The target is a RelE/ParE family toxin from a type II toxin-antitoxin system. The site lies near its N-terminus, where a strand and neighboring helices present a hydrophobic patch bordered by lysines. The binder is an antibody Fv, followed here through a ranked series of variants. All structures and binding outcomes are computed predictions, not measurements.

Target sequence: MFNLELSPDAFKFLKKSTKEVVSRVMNKIDKLREEPFPSDVKRIVNRKEKIFRVRVGDYRIQYIVDQTKNTIIISQIAKRARAY

Starting design: VH: QVQLQQSGPRLVRPSQTLSLTCAISGDSVTTKYVFWSWIRQSPSRGLEWLGRTFYLLPWHDDYAVSVKSRITVNPDTSRNQFTLQLNSVTPEDTALYYCARLPYRLQTISGFFDYWGQGTLVTVSS VL: QSALTQPASVSGSPGQSITISCTGTSSDVGDDSYVSWYQQHPDKAPKVLLYEVSKRPSGVSSRFSGSKSGNTASLTISGLQAEDQADYHCSSEISSDYIVFGGGTKLTVL

The predicted pose of the binder on its target:
């Protein structure tokens, strides 16, 4: 089971969110702490870090898995635009 | 063990700046998800939250609307403390001032003031 | 000002239960807000009794319980004891990073 960190942006997003949104997002994050690579995961092709993405309803969660510290780092949480 | 030790003058004249310091031991002013607040108490208004500072690269602050034009809460990482500055004080600013620590719980993004300073009674008069 | 409304005073006899109310707006106490309760003895800093409406930190007696309905949160003290004589404050954090306190309630144990 992985430890959890939230980036400044992820923390601020959740702080401004309703309790219902926080509960839904945190439930998904708790599942990632047990299995960081669920069947619905996507890897974002990028620079140096392996960044992963999962979805919760209208929201996207981007994260990094630090195996050496047994930690999931939530880098961004964002709401999708409707027309996607 | 976290302890918050307050210091500062107990008498301030009207129109001057009230300055108080809160020294932290057993924690760091830069600890993630921990918010450092100033709260005052008077017989007429009870407990009144004034503002806070916290470090989530960069530094952030939030201030109560009632004092937002006059207040600054500053961290000092080298001394592991934070300060209150309240400008242009009047006798209505006479109160018992507390500093307090609020660690946020990540599961609910909520917290409570778990450690308080000893309190500093500040009188604003001529 | 958006202070939370508490009764100025309540009283009870040892062994009884009493309830202190804390009423705000839907943005202060409503569904999206968490309420905390603090106990304050004379000449001492407040001490947390409850957070997230009804949760007790380690070391707080189960005689203290909390609830919320509509825009009103309630602190209930059962089995009232002499040392429960103190001031009681509610607080809430609003979604805009603003914390409010109630006016405080003086509890007298007769």
């Amino acid at each position: 089971m992985f430890n959890l960190e939230l980036s400044p942006d992820a923390f601020k997003f959740l702080k401004k969110s309703t309790k219902e949104v926080v509960s839904r997002v945190m439930n998904k994050i708790d599942k990632l702490r047990e299995e960081p690579f669920p069947s619905d995961v996507k890897r974002i092709v990028n620079r140096k870090e392996k960044i992963f993405r999962v979805r919760v309803g209208d929201y996207r969660i981007q994260y990094i898995v630090d195996q050496t510290k047994n930690t999931i780092i939530i880098s961004q949480i964002a709401k999708r635009a409707r027309a996607y | 063990q976290v302890q918050l030790q307050q210091s500062g003058p107990r008498l301030v004249r009207p129109s001057q700046t009230l300055s108080l310091t809160c020294a932290i031991s057993g924690d760091s002013v830069t600890t993630k998800y921990v918010f450092w607040s100033w709260i005052r108490q008077s017989p007429s208004r009870g407990l009144e939250w004034l503002g806070r500072t916290f470090y989530l690269l960069p530094w952030h602050d939030d201030y109560a609307v009632s004092v937002k034009s006059r207040i600054t809460v500053n961290p000092d990482t080298s001394r592991n403390q934070f300060t209150l500055q309240l400008n242009s004080v009047t006798p209505e600013d006479t109160a018992l001032y507390y500093c307090a620590r609020l660690p946020y719980r990540l599961q609910t993004i909520s917290g409570f003031f778990d450690y308080w300073g000893q309190g500093t009674l500040v009188t604003v008069s001529s | 000002q958006s202070a939370l409304t508490q009764p100025a005073s309540v009283s009870g006899s040892p062994g009884q239960s009493i309830t202190i109310s804390c009423t705000g707006t839907s943005s202060d106490v409503g569904d999206d807000s968490y309420v905390s309760w603090y106990q304050q003895h004379p000449d001492k800093a407040p001490k947390v009794l409850l957070y997230e409406v009804s949760k007790r930190p380690s070391g707080v007696s189960s005689r203290f319980s909390g609830s919320k309905s509509g825009n009103t949160a309630s602190l209930t003290i059962s089995g009232l004891q002499a040392e429960d004589q103190a001031d009681y404050h509610c607080s809430s954090e609003i979604s805009s990073d603003y914390i409010v306190f109630g006016g405080g309630t003086k509890l007298t144990v007769l």

Numbering is sequential along each chain. Initially, heavy-chain Y33, F35, L56, Y104, L106 and I109 gather around target F11. Light-chain E93 and D97 form salt bridges with target K15, while CDR-L1 meets target T18 and K19. Each mutant is built from, and compared with, the working design, meaning the best one so far.

Light-chain E93Y, in CDR-L3, is predicted to be very harmful. The glutamate pairs with target K15, and with tyrosine the model cannot place the antibody reliably. Losing the charge, adding a bulky ring, or both could be responsible.

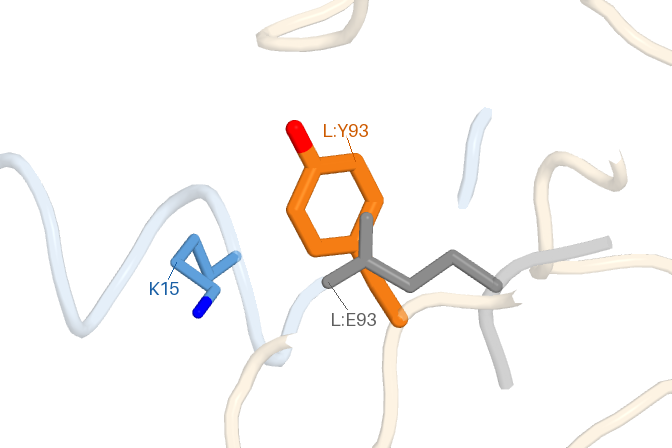
Light-chain E93Y beside target K15, with the old side chain in gray, the new one in orange and the target residue in blue. In every panel, a dashed line is a polar contact in that particular model; some don't hold up in repeat predictions, and the text doesn't count them.

Heavy-chain P58R, in CDR-H2, leaves the score about level. The proline has no lasting contact with the toxin, while the arginine lands near the similarly charged target K12. Heavy-chain L57 gains packing against target P8, perhaps offsetting that repulsion. The working design keeps its proline.

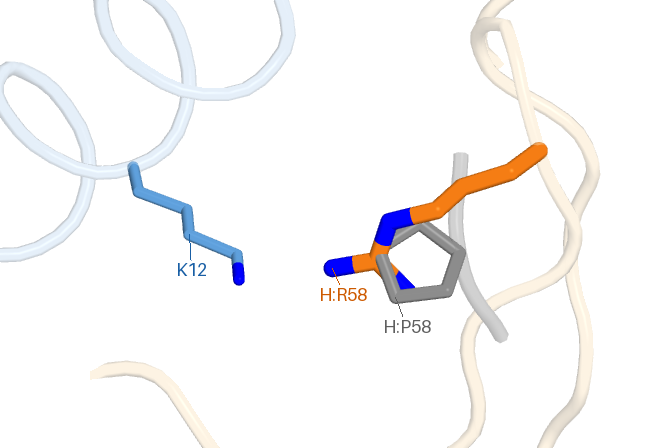
Heavy-chain P58R with target K12.

With light-chain S96G, in CDR-L3, the antibody is expected to be a stronger binder. Where serine makes no consistent contact, the glycine backbone hydrogen bonds to target K15, and light-chain D97 gains a salt bridge with target K16. Removing the serine side chain may let the loop settle against these lysines. This mutant becomes the working design.

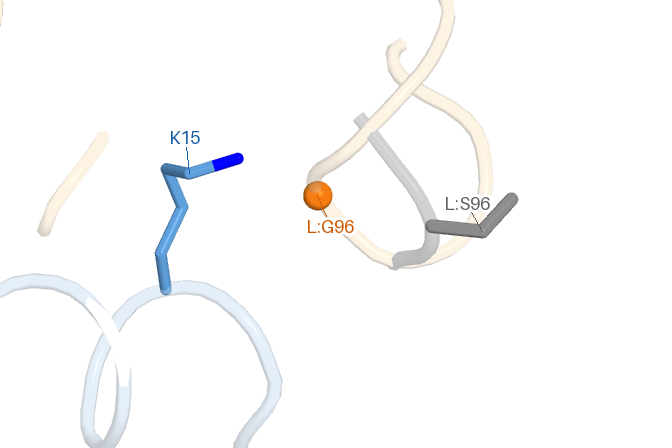
Light-chain S96G near target K15, with the old binder laid onto the new pose.

At the same position, light-chain G96A is predicted to be harmless, though no improvement. Alanine keeps the backbone hydrogen bond and adds packing against target K15, so a methyl group seems to fit. However, light-chain D97 loses its bridge to target K16, and heavy-chain H60 loses contact with target K12. Glycine stays.

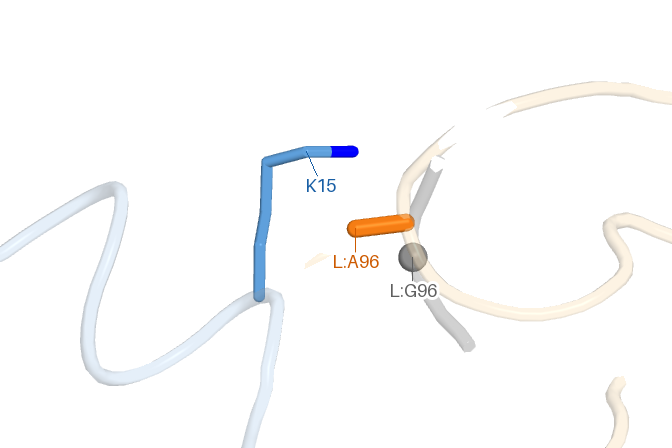
Light-chain G96A with target K15.

The heavy-chain F54L mutant is about as likely to bind as the working design, by the model. This CDR-H2 leucine rests against target F11, whereas the phenylalanine has no regular partner. One more contact may add little around an already well-covered ring, and the change is set aside.

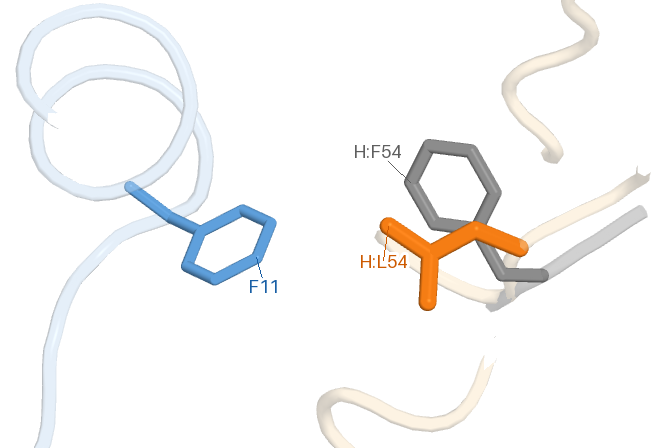
Heavy-chain F54L with target F11.

Combining heavy-chain L57V in CDR-H2 with heavy-chain Y104W and Q107Y in CDR-H3 gives a mutant that is far inferior by the score. Beforehand, heavy-chain Y104 lies against target F11 and K15, while L57 and Q107 only graze target P8 and M26, respectively. Afterward, no dependable complex emerges. Tryptophan might crowd the center of the interface, but this mutant cannot separate the three effects.

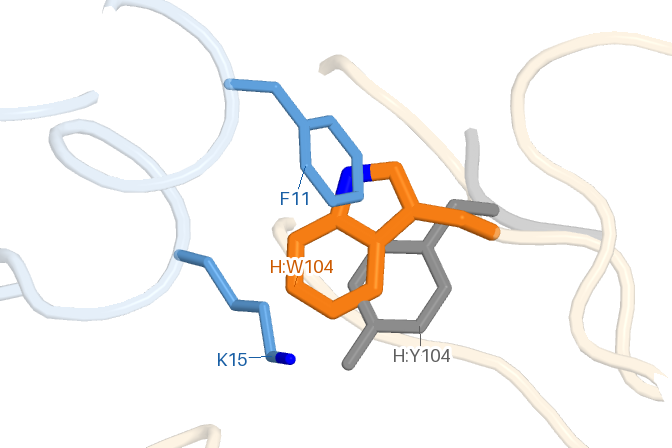
Heavy-chain Y104W with target F11 and K15.

Light-chain E93D and G96W together make the antibody much less likely to bind, by the model. In the working design, the glutamate brushes target K15 and the glycine backbone hydrogen bonds to it. The mutant's placement is too uncertain to show new contacts. A shorter acid may not reach the lysine, and tryptophan may not fit where glycine and alanine do. Neither change is kept.

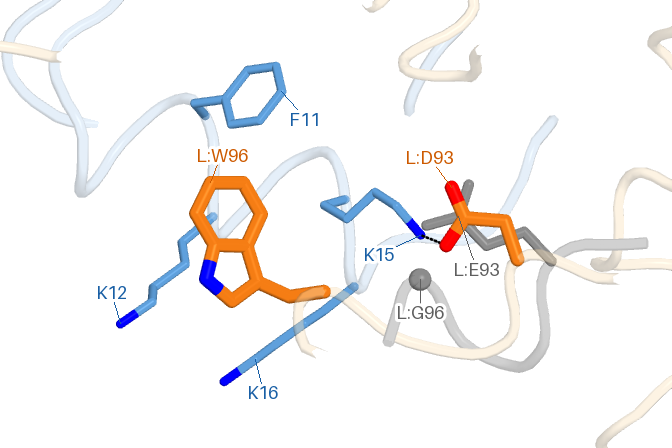
Light-chain G96W and E93D with target F11, K12, K15 and K16.

Heavy-chain F35V, in CDR-H1, is predicted to be neither helpful nor harmful. The phenylalanine touches target F11, and the smaller valine makes no steady contact. That packing appears dispensable, perhaps because other residues surround the same ring. The working design is unchanged.

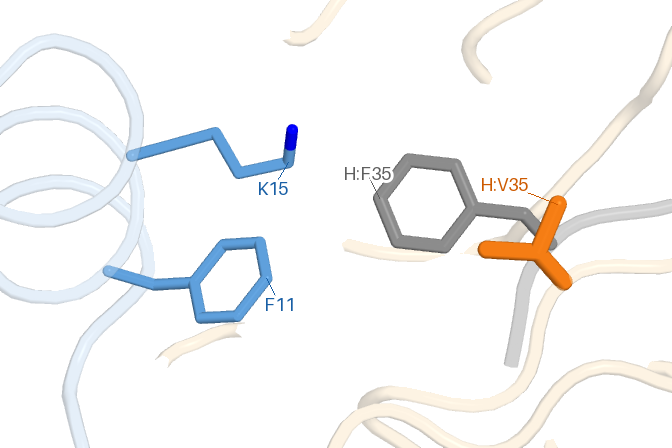
Heavy-chain F35V with target F11 and K15.

On its own, heavy-chain Q107Y is expected to give a binder of similar strength. Glutamine only skims target M26, while tyrosine packs against it and hydrogen bonds to target D30 and R33. Meanwhile, heavy-chain H60 loses its contact with target K12. The change is not adopted, but it suggests that the earlier triple mutant suffers from heavy-chain L57V, Y104W or the combination.

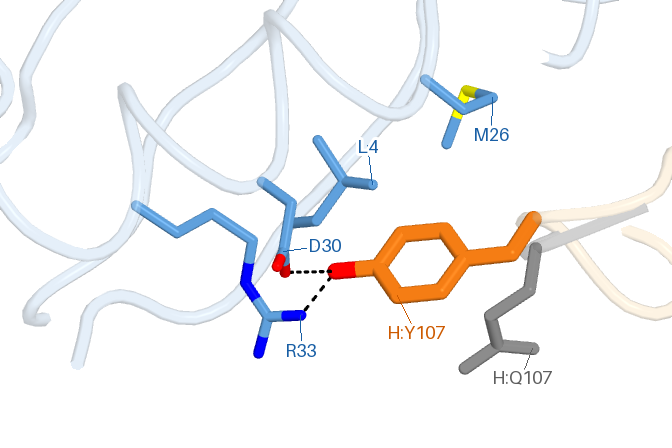
Heavy-chain Q107Y with target L4, M26, D30 and R33.

Back in CDR-L3, light-chain S95G is superior by the score. Serine and glycine both make only glancing contact with target K15 and K16, so the local contacts do not explain the gain. Elsewhere, the backbone of light-chain S33 picks up a hydrogen bond to target K19. A second glycine might let the light chain seat itself differently. The change is carried forward.

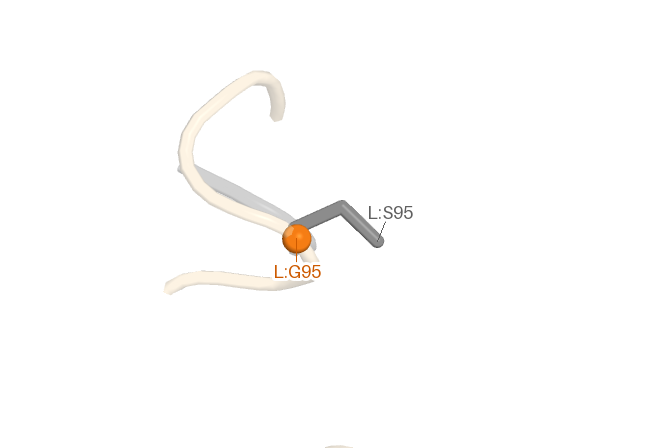
Light-chain S95G, with no target residue near enough to draw.

The next mutant joins heavy-chain Y104F and L106V in CDR-H3 with light-chain D32S in CDR-L1, and is expected to be a much weaker binder. The original heavy-chain residues both press on target F11, and the aspartate sits against target T18. With all three trimmed, the model finds no convincing binding arrangement. The losses may add up, or one may dominate. All three changes are dropped.

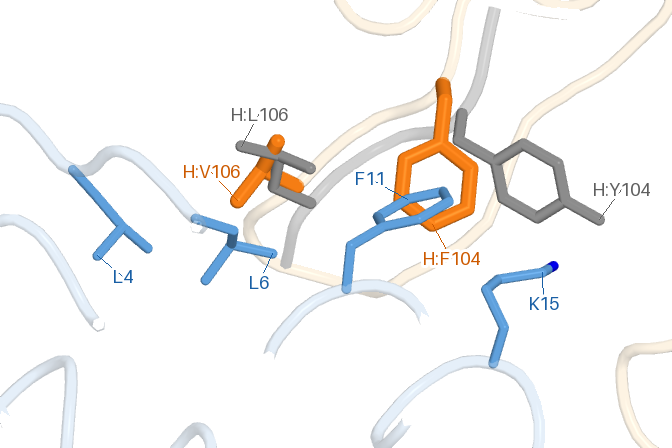
Heavy-chain L106V and Y104F with target L4, L6, F11 and K15.

Pairing heavy-chain F54L with light-chain V53D, in CDR-L2, is predicted to be helpful. Neither original residue holds a contact, but now the leucine meets target F11 and the aspartate forms a salt bridge with target K19. Heavy-chain L56 also reaches target K12, while heavy-chain L106 and I109 let go of target F11. Since the leucine alone makes little difference in an earlier background, the salt bridge is a plausible explanation, although the aspartate is never tested alone. Both changes enter the working design.

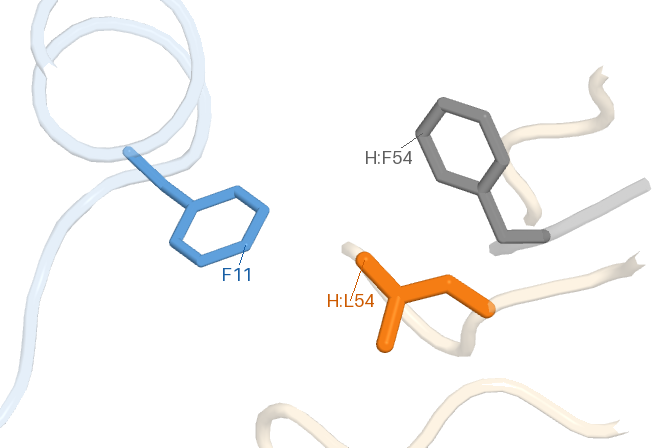
The heavy-chain F54L change beside target F11.

By the model, light-chain Y34E in CDR-L1 is far less likely to bind. Both tyrosine and glutamate lie against target K19, so the contacts leave the drop unexplained. The ring may support the lysine's hydrocarbon stem better than glutamate, which gains no salt bridge despite its complementary charge. Tyrosine remains.

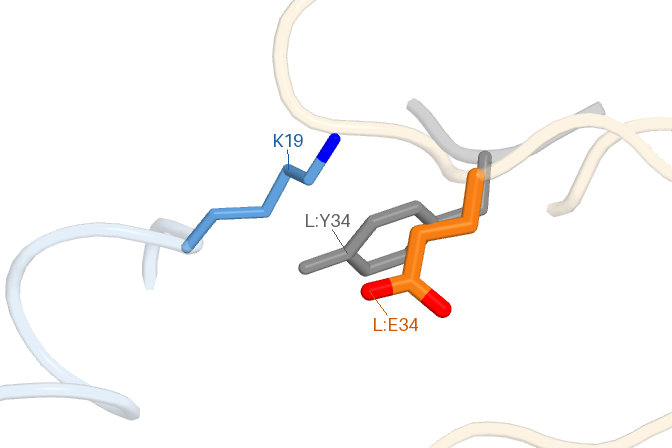
Light-chain Y34E with target K19.

Heavy-chain I109W in CDR-H3, together with light-chain G30D and S33T in CDR-L1, is predicted to be strongly harmful. Isoleucine nestles against target L14, K15 and V22, and tryptophan extends that reach to target L6, F11 and M26. Light-chain position 30 loses its faint contact with target K19, while position 33 keeps its backbone hydrogen bond there. Heavy-chain L56 parts from target K12. The large ring could strain the fit, or the light-chain changes could distort their loop. Broader contact does not ensure a better prediction, and the mutant is discarded.

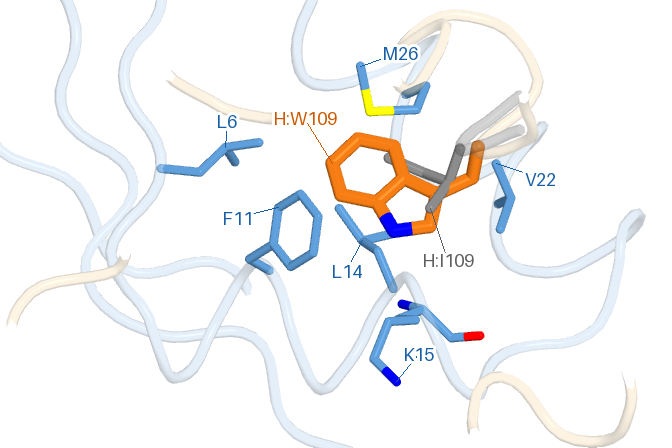
Heavy-chain I109W with target L6, F11, L14, K15, V22 and M26.

A mutant carrying heavy-chain F35Y and P58R plus light-chain D32Y is expected to be a stronger binder. Heavy-chain Y35 retains the packing against target F11 and adds a hydrogen bond to target K15, as its hydroxyl allows. Light-chain Y32 spreads over target S17 and T18, whereas the aspartate touches T18 and hydrogen bonds to the target K19 backbone. The arginine, like the proline, has no stable partner.

Nearby, heavy-chain L57 and H60 gain packing against target P8, and a backbone hydrogen bond to target K19 passes from light-chain D31 to G30. Heavy-chain L56 loses contact with target K12, and heavy-chain D62 loses a salt bridge with target K15. The tyrosines may improve the fit, but no single change can take the credit. All three are kept.

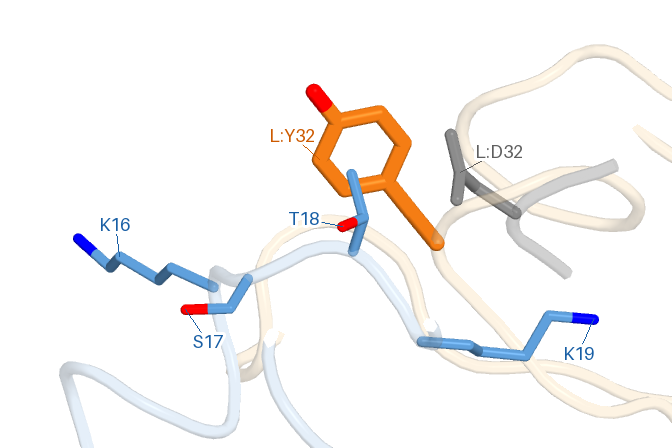
Light-chain D32Y with target K16, S17, T18 and K19.

Heavy-chain L56T, in CDR-H2, is inferior by the score. Leucine spans target P8 and F11, while the shorter, more polar threonine scarcely reaches P8. Heavy-chain I109 regains target F11, and light-chain G95 and D97 form a backbone hydrogen bond and a salt bridge, respectively, with target K16. These gains apparently cannot replace the leucine's hydrophobic packing, so leucine stays.

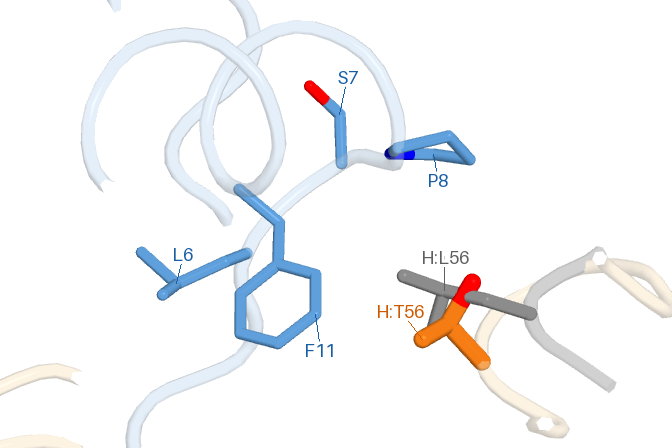
Heavy-chain L56T with target L6, S7, P8 and F11.

The best design overall carries heavy-chain F35Y, F54L and P58R with light-chain D32Y, V53D, S95G and S96G. It is expected to be a much stronger binder than the start, and its interface is modeled with confidence.

Final design: VH: QVQLQQSGPRLVRPSQTLSLTCAISGDSVTTKYVYWSWIRQSPSRGLEWLGRTLYLLRWHDDYAVSVKSRITVNPDTSRNQFTLQLNSVTPEDTALYYCARLPYRLQTISGFFDYWGQGTLVTVSS VL: QSALTQPASVSGSPGQSITISCTGTSSDVGDYSYVSWYQQHPDKAPKVLLYEDSKRPSGVSSRFSGSKSGNTASLTISGLQAEDQADYHCSSEIGGDYIVFGGGTKLTVL

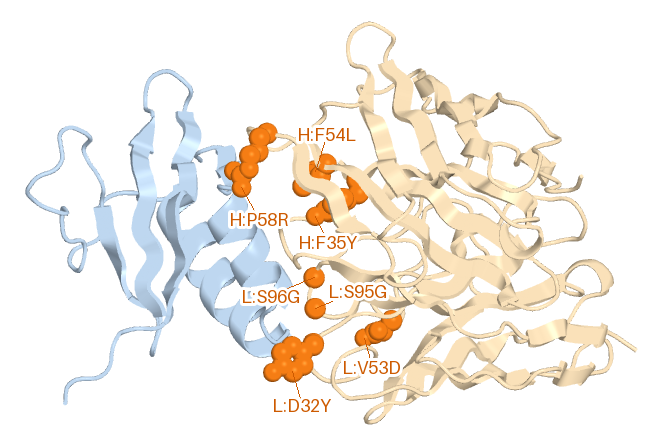
The whole final complex, with the target in pale blue, the binder in pale orange and side chains that differ from the start as orange spheres.

The predictions favor a hydrophobic heavy-chain surface centered on target F11. Heavy-chain Y33, Y35, L54, L56 and Y104 surround that ring, and heavy-chain I109 covers target L14, K15 and V22. Heavy-chain position 56 prefers leucine to threonine, while positions 35, 54 and 107 are more forgiving. Along the target's strand, heavy-chain K32 pairs with target E5 and heavy-chain Y33 hydrogen bonds to the target L6 backbone, though neither is varied.

Around the target's lysines, the predictions favor glycines at light-chain positions 95 and 96, and glutamate over tyrosine at 93, all near target K15. At target S17 through K19, they favor CDR-L1 backbone hydrogen bonds and the ring of light-chain Y34, with light-chain Y32 and D53 supported only as parts of combinations. They argue against trading that Y34 ring for an acid merely because a lysine is near. They also disfavor the combinations that trim heavy-chain Y104 and L106, or that put tryptophan at heavy-chain 104, heavy-chain 109 or light-chain 96.